Engineer: This site on pyruvate synthase subunit PorD mixes exposed hydrophobic side chains with acidic ones and cysteine-rich loops, so an antibody Fv has to cover greasy surface while satisfying the charges beside it.

The target is: MAFNGGVVSEPGSTRRNKTGSWRTFKPILDKEKCNDCDNCIMFCPEGVINKEHDINYDFCKGCGICAEECPVEAIKMIRE

The starting Fv is: VH: QVQLVQSGSELKKPGASVKVSCKASEYTFGSLILNWVKQAPGQGFEWMGWIIAFNGRQTYAQGFTGRFVFSLDTSVSTAYLQISSLKAEDTATYYCANRKRSTLEYWGQGTTVTVSS VL: DVVMTQTPPSLPVNPGEPASISCRSSQSLVNSKGNNYLHWYLQKPGQSPQLLIYKASNRFSGVPDRFSGSGSGTDFTLKISWVEAEDVGVYFCSQGLGDSSTFGGGTKLEIK

The two are predicted to dock like this:
């Protein structure tokens, strides 16, 4: 956690170092639809999806592979 | 839907090399997981592995970890299969196919490589 | 290392009659939520394969309803309720569990 203003926080400088700020689209995963096949984890090029199917948006580049590989369409790409 | 167009058939001598191309269109190249599949004459399919178009991460099936190399040229939305030190047993039709939702949904037309002395 | 076993290897059929093709997997293809990662492809003469059935029983877009798939776990069946001349080719089952795609040996369907 980078800190500015003298304290621990999520300052703009920390945000500027995160590769996720470069994407145009971000994946939204619906855990209610998820069938736990883990295709999205297996094929994520950046490795940003954990075993709980949480997406680390700080480093997601928005490639869309997770949405394309989801066999139950639990992941959709939205413009941000 | 993606369209995959492969390079033309090749006749080669043992010991030579071949490079098969697979050009993708009608789709965002970086979203593709391109698989390579071998079909020897009159035989079924052997899965050779895949390459992720986004960053080149790749996996090879056992049996294809030596003389077989996958690569990309993202500037022309093209994937390649290179086979070095060709053997008679490499005679086959080689397909590229896009993996989507655990299937190989769309396939290229195939490239027949014939290795003959 | 999933092994897919298809029977029969050759299937001559009269036009208008039904056909049935069996596929057996060495490992279960059903995940914890009940989804079967077994798919069927048809390779017509001189063509690349085309997807027919995905996840055991779902027809791919444009596939006639005379094709149906069934089964779960390790044993799967593709049925053609009546065979037409355009159905000639080699049928393959395939598994898609994990990151690989392992294929059965194929069933050549021919018109008698």
């Amino acid at each position: 956690m980078a800190f500015n203003g003298g304290v621990v926080s999520e300052p703009g400088s920390t945000r500027r170092n995160k590769t996720g700020s470069w994407r145009t689209f971000k994946p939204i995963l619906d855990k209610e639809k998820c069938n736990d096949c883990d295709n999205c984890i297996m094929f994520c090029p950046e490795g940003v999806i954990n075993k709980e199917h949480d997406i680390n948006y700080d480093f997601c580049k928005g490639c869309g592979i997770c949405a394309e590989e989801c066999p139950v369409e639990a992941i959709k790409m939205i413009r941000e | 839907q993606v369209q995959l167009v492969q390079s033309g058939s090749e006749l080669k001598k043992p010991g030579a090399s071949v490079k098969v191309s697979c050009k993708a269109s009608e789709y965002t190249f970086g979203s593709l997981i391109l698989n390579w599949v071998k079909q020897a004459p009159g035989q079924g399919f052997e899965w050779m592995g895949w390459i992720i178009a986004f960053n080149g991460r790749q996996t090879y099936a056992q049996g294809f970890t030596g003389r077989f190399v996958f690569s990309l040229d993202t500037s022309v939305s093209t994937a390649y299969l290179q086979i070095s030190s060709l053997k008679a047993e490499d005679t086959a039709t080689y397909y590229c196919a896009n993996r989507k939702r655990s299937t190989l949904e769309y396939w290229g037309q195939g490239t027949t490589v014939t290795v003959s002395s | 290392d999933v092994v897919m076993t298809q029977t029969p290897p050759s299937l001559p059929v009269n036009p208008g009659e039904p056909a049935s093709i069996s596929c057996r997997s060495s490992q279960s293809l059903v995940n914890s939520k009940g989804n079967n990662y077994l798919h069927w492809y048809l390779q017509k003469p001189g063509q690349s394969p085309q997807l027919l059935i995905y996840k055991a029983s779902n027809r791919f877009s444009g596939v006639p309803d005379r094709f149906s798939g069934s089964g779960s776990g390790t044993d799967f069946t593709l049925k053609i309720s009546w065979v037409e001349a355009e159905d000639v080719g080699v049928y393959f089952c395939s598994q898609g569990l994990g990151d690989s795609s392992t294929f059965g040996g194929g069933t050549k369907l021919e018109i008698k």

How do they meet?

Analyst: All structures and binding outcomes here are computed predictions, not measurements. Numbering is sequential along each chain. Binder residues carry HC or LC, for heavy or light chain, and unprefixed residues are the target's. The HC surrounds Phe43 and sets basic side chains against Glu68, Glu69 and Glu73, while the LC reaches Asn35 and Pro71.

Engineer: What happens with HC Y27S and HC F54M?

Analyst: A large predicted loss. HC Tyr27 hydrogen-bonds to Glu68, and HC Phe54 rests against Pro45, Lys61 and Cys63. The mutant has no reliable pose, and either missing ring could be responsible.

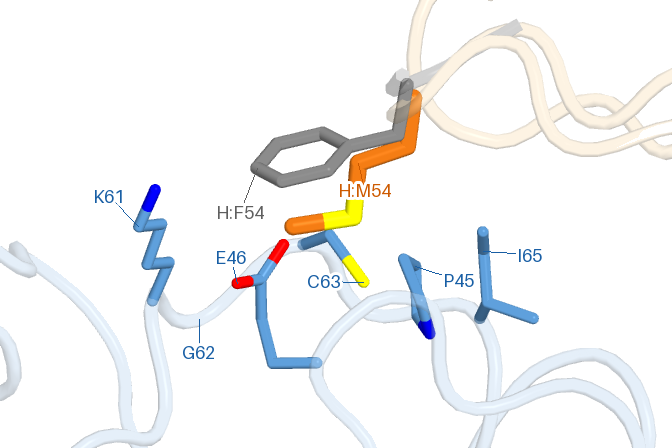
HC F54M is overlaid on the earlier pose near Pro45, Lys61 and Cys63, with the old side chain gray, the new one orange and target residues blue. Only one of the repeated predictions is pictured each time, with dashes for its possible hydrogen bonds; the discussion ignores those that don't recur across predictions.

Engineer: And HC R99E with LC D99G?

Analyst: The predicted loss is again large. HC Arg99 lies against Phe43 and forms a salt bridge with Glu69, while LC Asp99 touches Met42 and Phe43. A glutamate might repel Glu69, but the mutant cannot be placed confidently, and the edits come together.

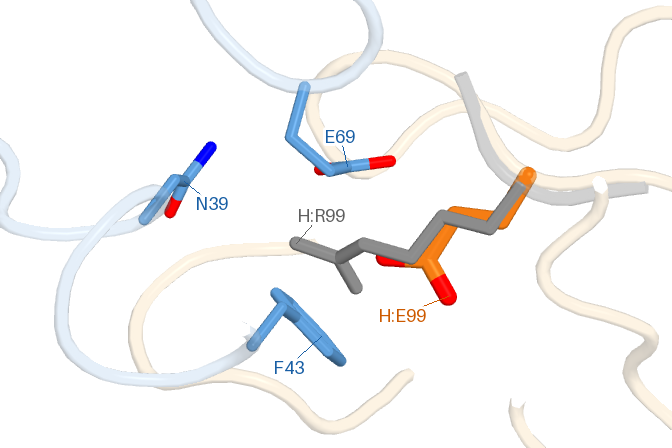
HC R99E is overlaid on the earlier pose beside target Phe43 and Glu69.

Engineer: What about HC I52L with HC S102G?

Analyst: That brings a large predicted loss, with no dependable pose. HC Ile52 contacts Phe43, and HC Ser102 hydrogen-bonds to Asn39. Leucine branches differently and glycine has no hydroxyl, so either contact could suffer.

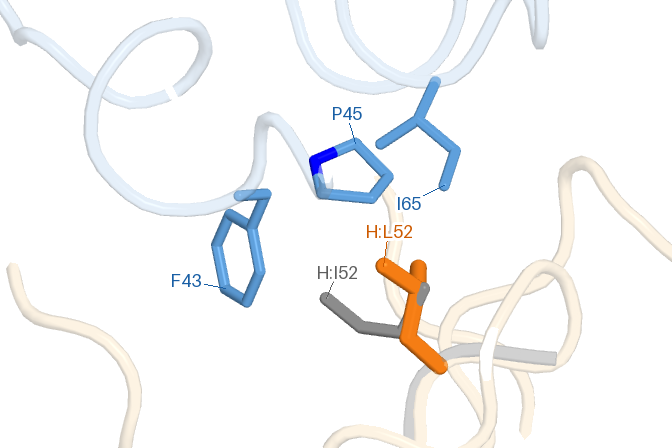
HC I52L is overlaid on the earlier pose near target Phe43 and Pro45.

Engineer: How does HC R99N do alone?

Analyst: It causes a large predicted loss by itself. The new contacts are uncertain, but a short, neutral asparagine presumably cannot replace arginine's reach across Phe43 or its charge near Glu69.

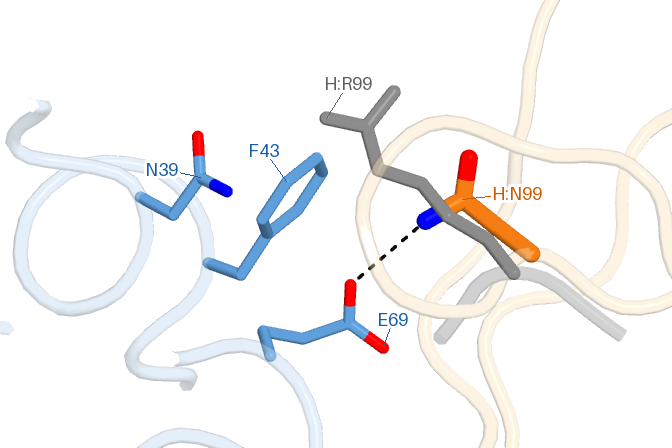
HC R99N is shown with target Asn39, Phe43 and Glu69.

Engineer: And HC R99N together with LC Y37L?

Analyst: Also a large predicted loss, without a settled pose. LC Tyr37 hydrogen-bonds to Asn35 and leans on Pro71, and leucine cannot make that bond. Since HC R99N is so costly alone, this says little about the tyrosine.

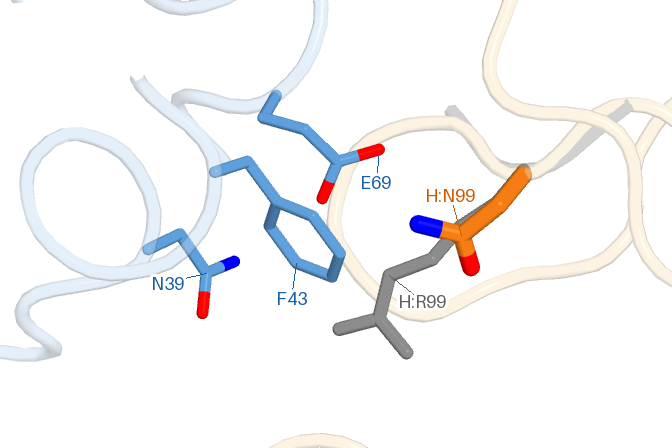
HC R99N is overlaid on the earlier pose by target Asn39, Phe43 and Glu69.

Engineer: What do HC F54Y and LC N35D give?

Analyst: A predicted gain, making this mutant the incumbent. HC Tyr54 keeps the ring's contacts with Pro45, Lys61 and Cys63. LC Asn35 only grazes the target, whereas LC Asp35 hydrogen-bonds to target Asn35. A carboxylate is a good acceptor for an amide, though neither edit can take sole credit.

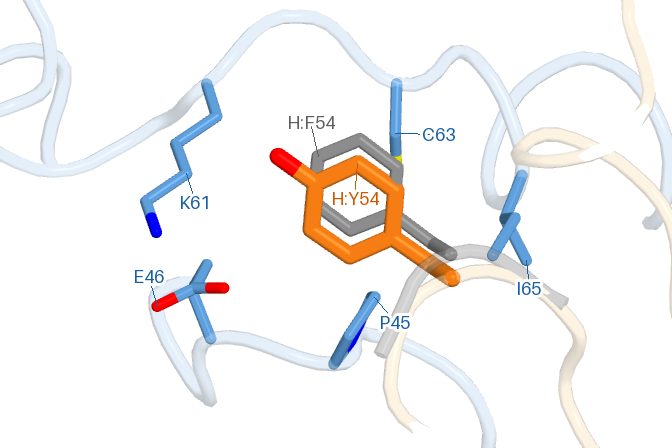
HC F54Y is shown with target Pro45, Lys61 and Cys63.

Engineer: From there, how about HC G30S with HC R101I?

Analyst: The result is a large predicted loss. HC Ser30, like the glycine, hardly meets the target. HC Ile101 still touches Pro71 but lacks arginine's salt bridge to Glu73, and HC Ser31 loses its hydrogen bond to the Cys63 backbone. The missing charge plausibly contributes.

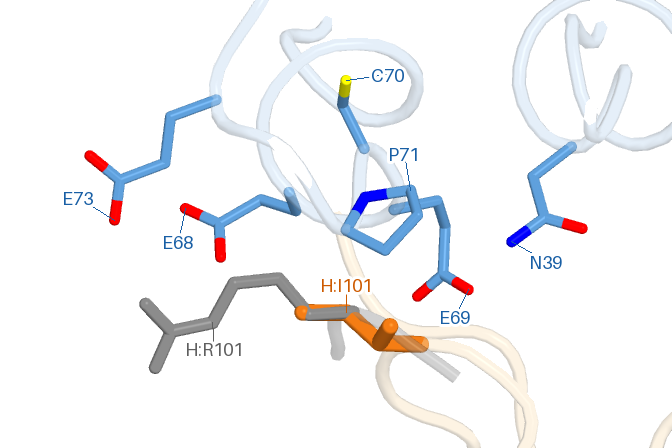
HC R101I is shown with target Glu69, Pro71 and Glu73.

Engineer: And HC R99K with HC R101T?

Analyst: Another large predicted loss, with no trustworthy pose. Lysine keeps the charge near Glu69 but lacks arginine's flat guanidinium, while threonine cannot form a salt bridge with Glu73. Their effects cannot be separated.

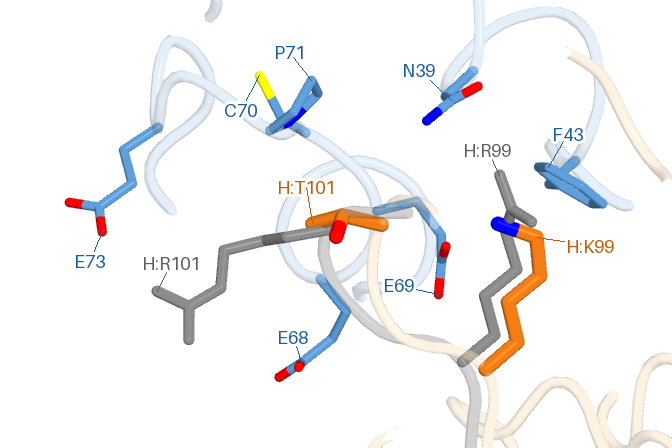
HC R99K and HC R101T are shown with target Phe43, Glu69 and Glu73.

Engineer: What comes of HC I33L with LC N31D?

Analyst: Predicted binding takes a large loss. HC Leu33 keeps Phe43 and Glu69 but gives up Ile65, and HC Arg99 leaves Phe43. LC Asp31 still bonds to target Asn35, but LC Asp35 no longer does, and LC Lys33 loses a salt bridge to Asp36. Altered branching or added negative charge may unsettle these neighbours.

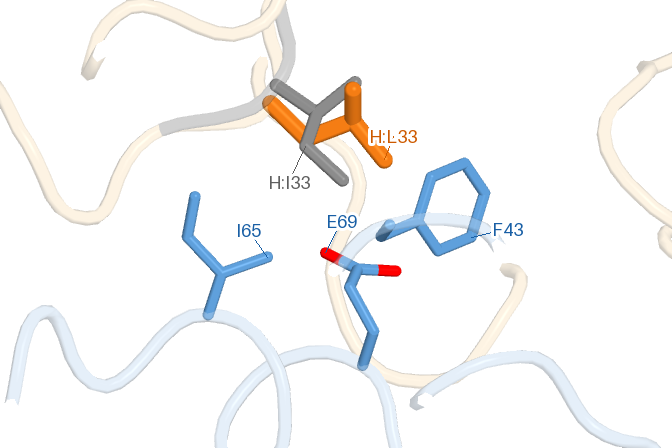
HC I33L is shown with target Phe43, Ile65 and Glu69.

Engineer: How does HC S31I fare?

Analyst: It yields a predicted gain and joins the incumbent. Serine's hydrogen bond to the Cys63 backbone gives way to isoleucine packing against Gly64, Ile65 and Glu68. Nonpolar coverage seems worth more here than that bond, even though HC Ile33 loses touch with Ile65.

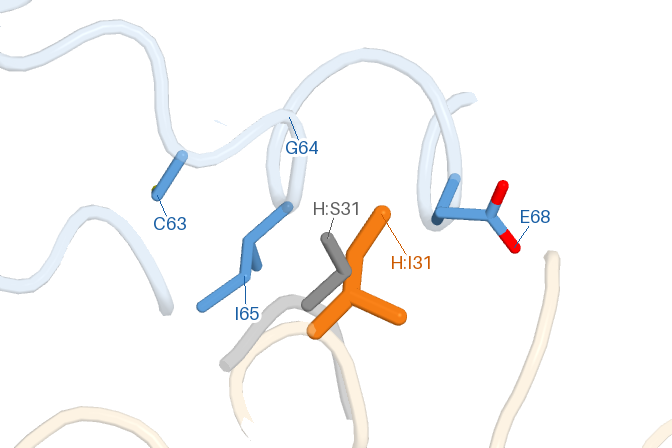
HC S31I is shown with target Cys63, Gly64, Ile65 and Glu68.

Engineer: And HC R101N on its own?

Analyst: A predicted loss. Asparagine stays against Pro71 but drops the Cys70 contact and the Glu73 salt bridge. With the edit isolated, arginine's length and charge look useful here.

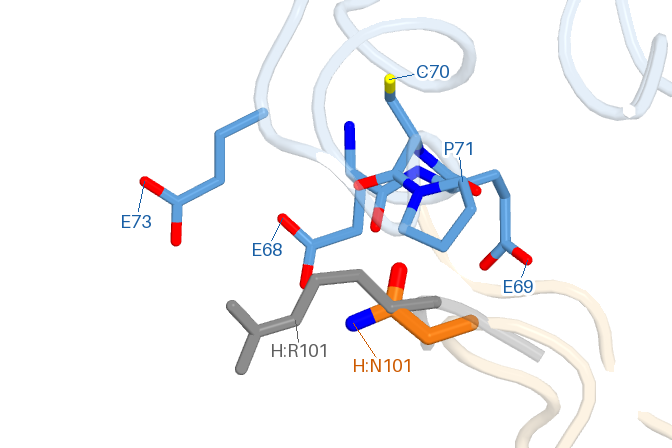
HC R101N is shown with target Cys70, Pro71 and Glu73.

Engineer: What about HC I31V with LC D35Y?

Analyst: This mutant shows a predicted loss. The smaller HC Val31 keeps Glu68 but no longer reaches Gly64 or Ile65. LC Tyr35 exchanges the hydrogen bond to target Asn35 for packing against that residue and Val72. Either change could matter.

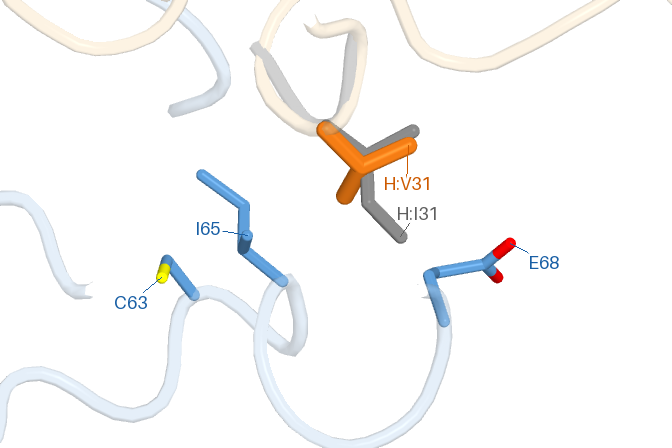
HC I31V is shown near target Ile65 and Glu68, with the old binder overlaid on the new pose.

Engineer: And HC I52L with LC G98P?

Analyst: They amount to a predicted loss. HC Leu52 contacts Pro45 instead of Phe43. LC Pro98 settles against Met42, which glycine only brushes, but LC Asp99 also leaves Phe43. Uncovering that ring may outweigh the added contacts.

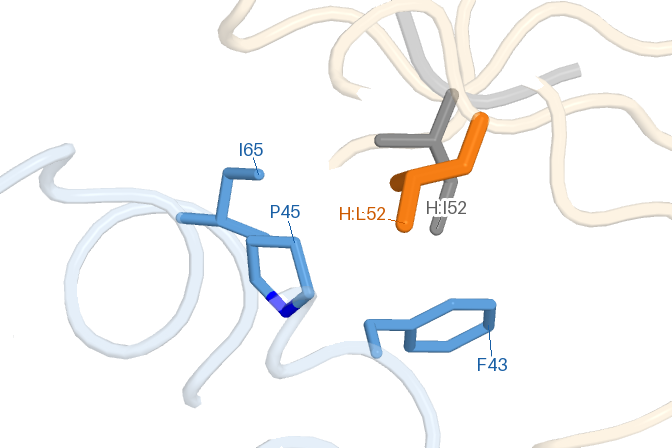
HC I52L is shown with target Phe43, Pro45 and Ile65.

Engineer: What do HC Y27F and HC R101S do?

Analyst: They produce a predicted loss. Without the hydroxyl that bonds to Glu68, HC Phe27 makes no lasting contact. HC Ser101 bonds to the Glu68 and Cys70 backbone but forfeits the Glu73 salt bridge. Each edit takes a partner from an acidic side chain, a likely cost.

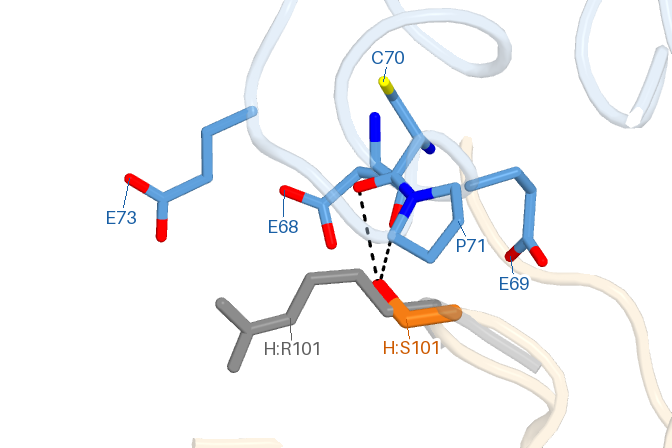
HC R101S is shown with target Glu68, Cys70 and Glu73.

Engineer: How about LC N31L with LC S32K?

Analyst: That is a predicted gain, and both edits enter the incumbent. LC Leu31 trades a hydrogen bond to the target's Asn35 backbone for packing against Cys37. Where serine scarcely reaches, LC Lys32 lies along Asn35 and Asp36, forming a salt bridge with the latter. Both may help. The gain comes even though HC Arg99 swaps its Glu69 salt bridge for a hydrogen bond to Asn39.

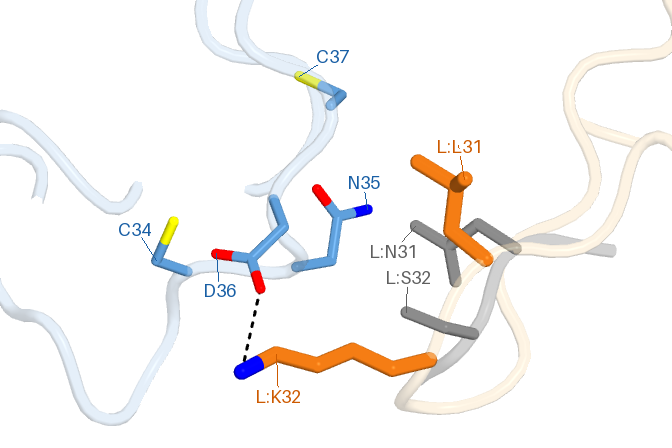
LC N31L and LC S32K are shown with target Asn35, Asp36 and Cys37.

Engineer: And HC T59E with LC K32R?

Analyst: The prediction is essentially unchanged, so the incumbent stays. HC position 59 makes no steady contact either way. LC Arg32 preserves the Asp36 salt bridge and adds a bond to the Cys34 backbone, without evident benefit.

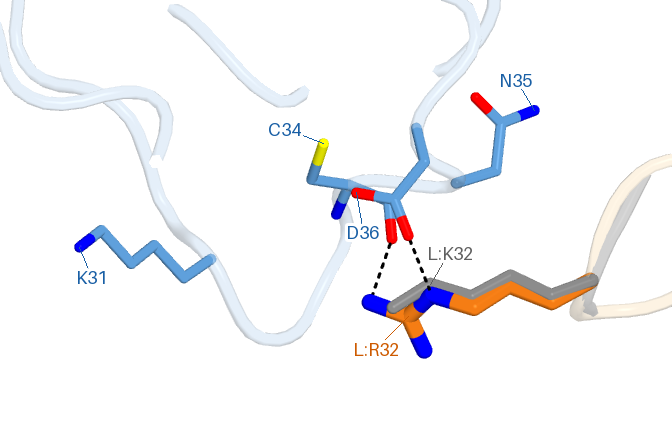
LC K32R is shown with target Cys34, Asn35 and Asp36.

Engineer: What does LC K33L do?

Analyst: Predicted binding stays about level, and the edit is not kept. LC Lys33 bonds to the Glu32 backbone and touches target Lys33 and Cys34, whereas leucine rests on Asn35. The position appears to tolerate either arrangement.

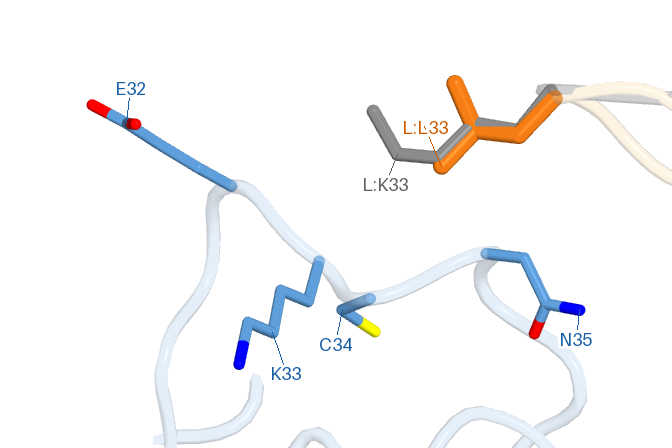
LC K33L is shown with target Glu32, Lys33, Cys34 and Asn35.

Engineer: And HC G30M with LC D35Y?

Analyst: There is no appreciable predicted change, and the incumbent stands. HC Met30 only skims Ile65, as glycine does. LC Tyr35 loses the bond to target Asn35 but contacts Val72. This hints that HC I31V drives the earlier loss alongside LC D35Y, though the backgrounds differ.

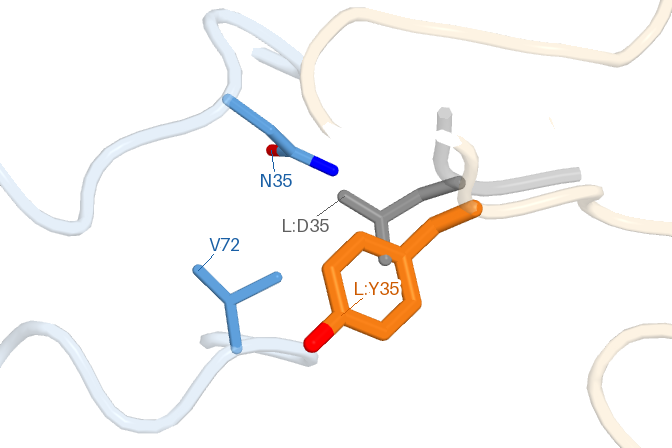
LC D35Y is shown with target Asn35 and Val72.

Engineer: Which design is best overall?

Analyst: The incumbent carrying HC S31I, HC F54Y, LC N31L, LC S32K and LC N35D. It shows a large predicted gain over the start, with moderate confidence in the modelled interface.

Its sequence is: VH: QVQLVQSGSELKKPGASVKVSCKASEYTFGILILNWVKQAPGQGFEWMGWIIAYNGRQTYAQGFTGRFVFSLDTSVSTAYLQISSLKAEDTATYYCANRKRSTLEYWGQGTTVTVSS VL: DVVMTQTPPSLPVNPGEPASISCRSSQSLVLKKGDNYLHWYLQKPGQSPQLLIYKASNRFSGVPDRFSGSGSGTDFTLKISWVEAEDVGVYFCSQGLGDSSTFGGGTKLEIK

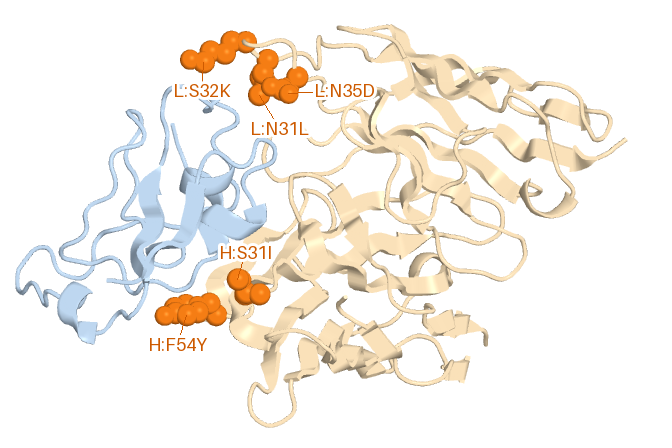
The final complex shows the target in pale blue and the binder in pale orange, with side chains changed from the start as orange spheres.

Engineer: What does this target want from a binder?

Analyst: The predictions favor arginine at HC 99, across Phe43, and at HC 101, paired with Glu73, plus isoleucine at HC 31 against Gly64, Ile65 and Glu68. Single edits support each of these.

Less directly, they favor enclosing Phe43 with HC Ile33, HC Trp50 and HC Ile52, an aromatic ring at HC 54 over Pro45, and the HC Tyr27 hydroxyl toward Glu68. They also favor a nonpolar LC 31 at Cys37, a basic LC 32 at Asp36, and hydrogen-bond partners for target Asn35. HC 59 and LC 33 look more forgiving.

The changes to avoid are shortening either arginine and uncovering Phe43. Even isoleucine-to-leucine edits beside that ring appear only in mutants with predicted losses.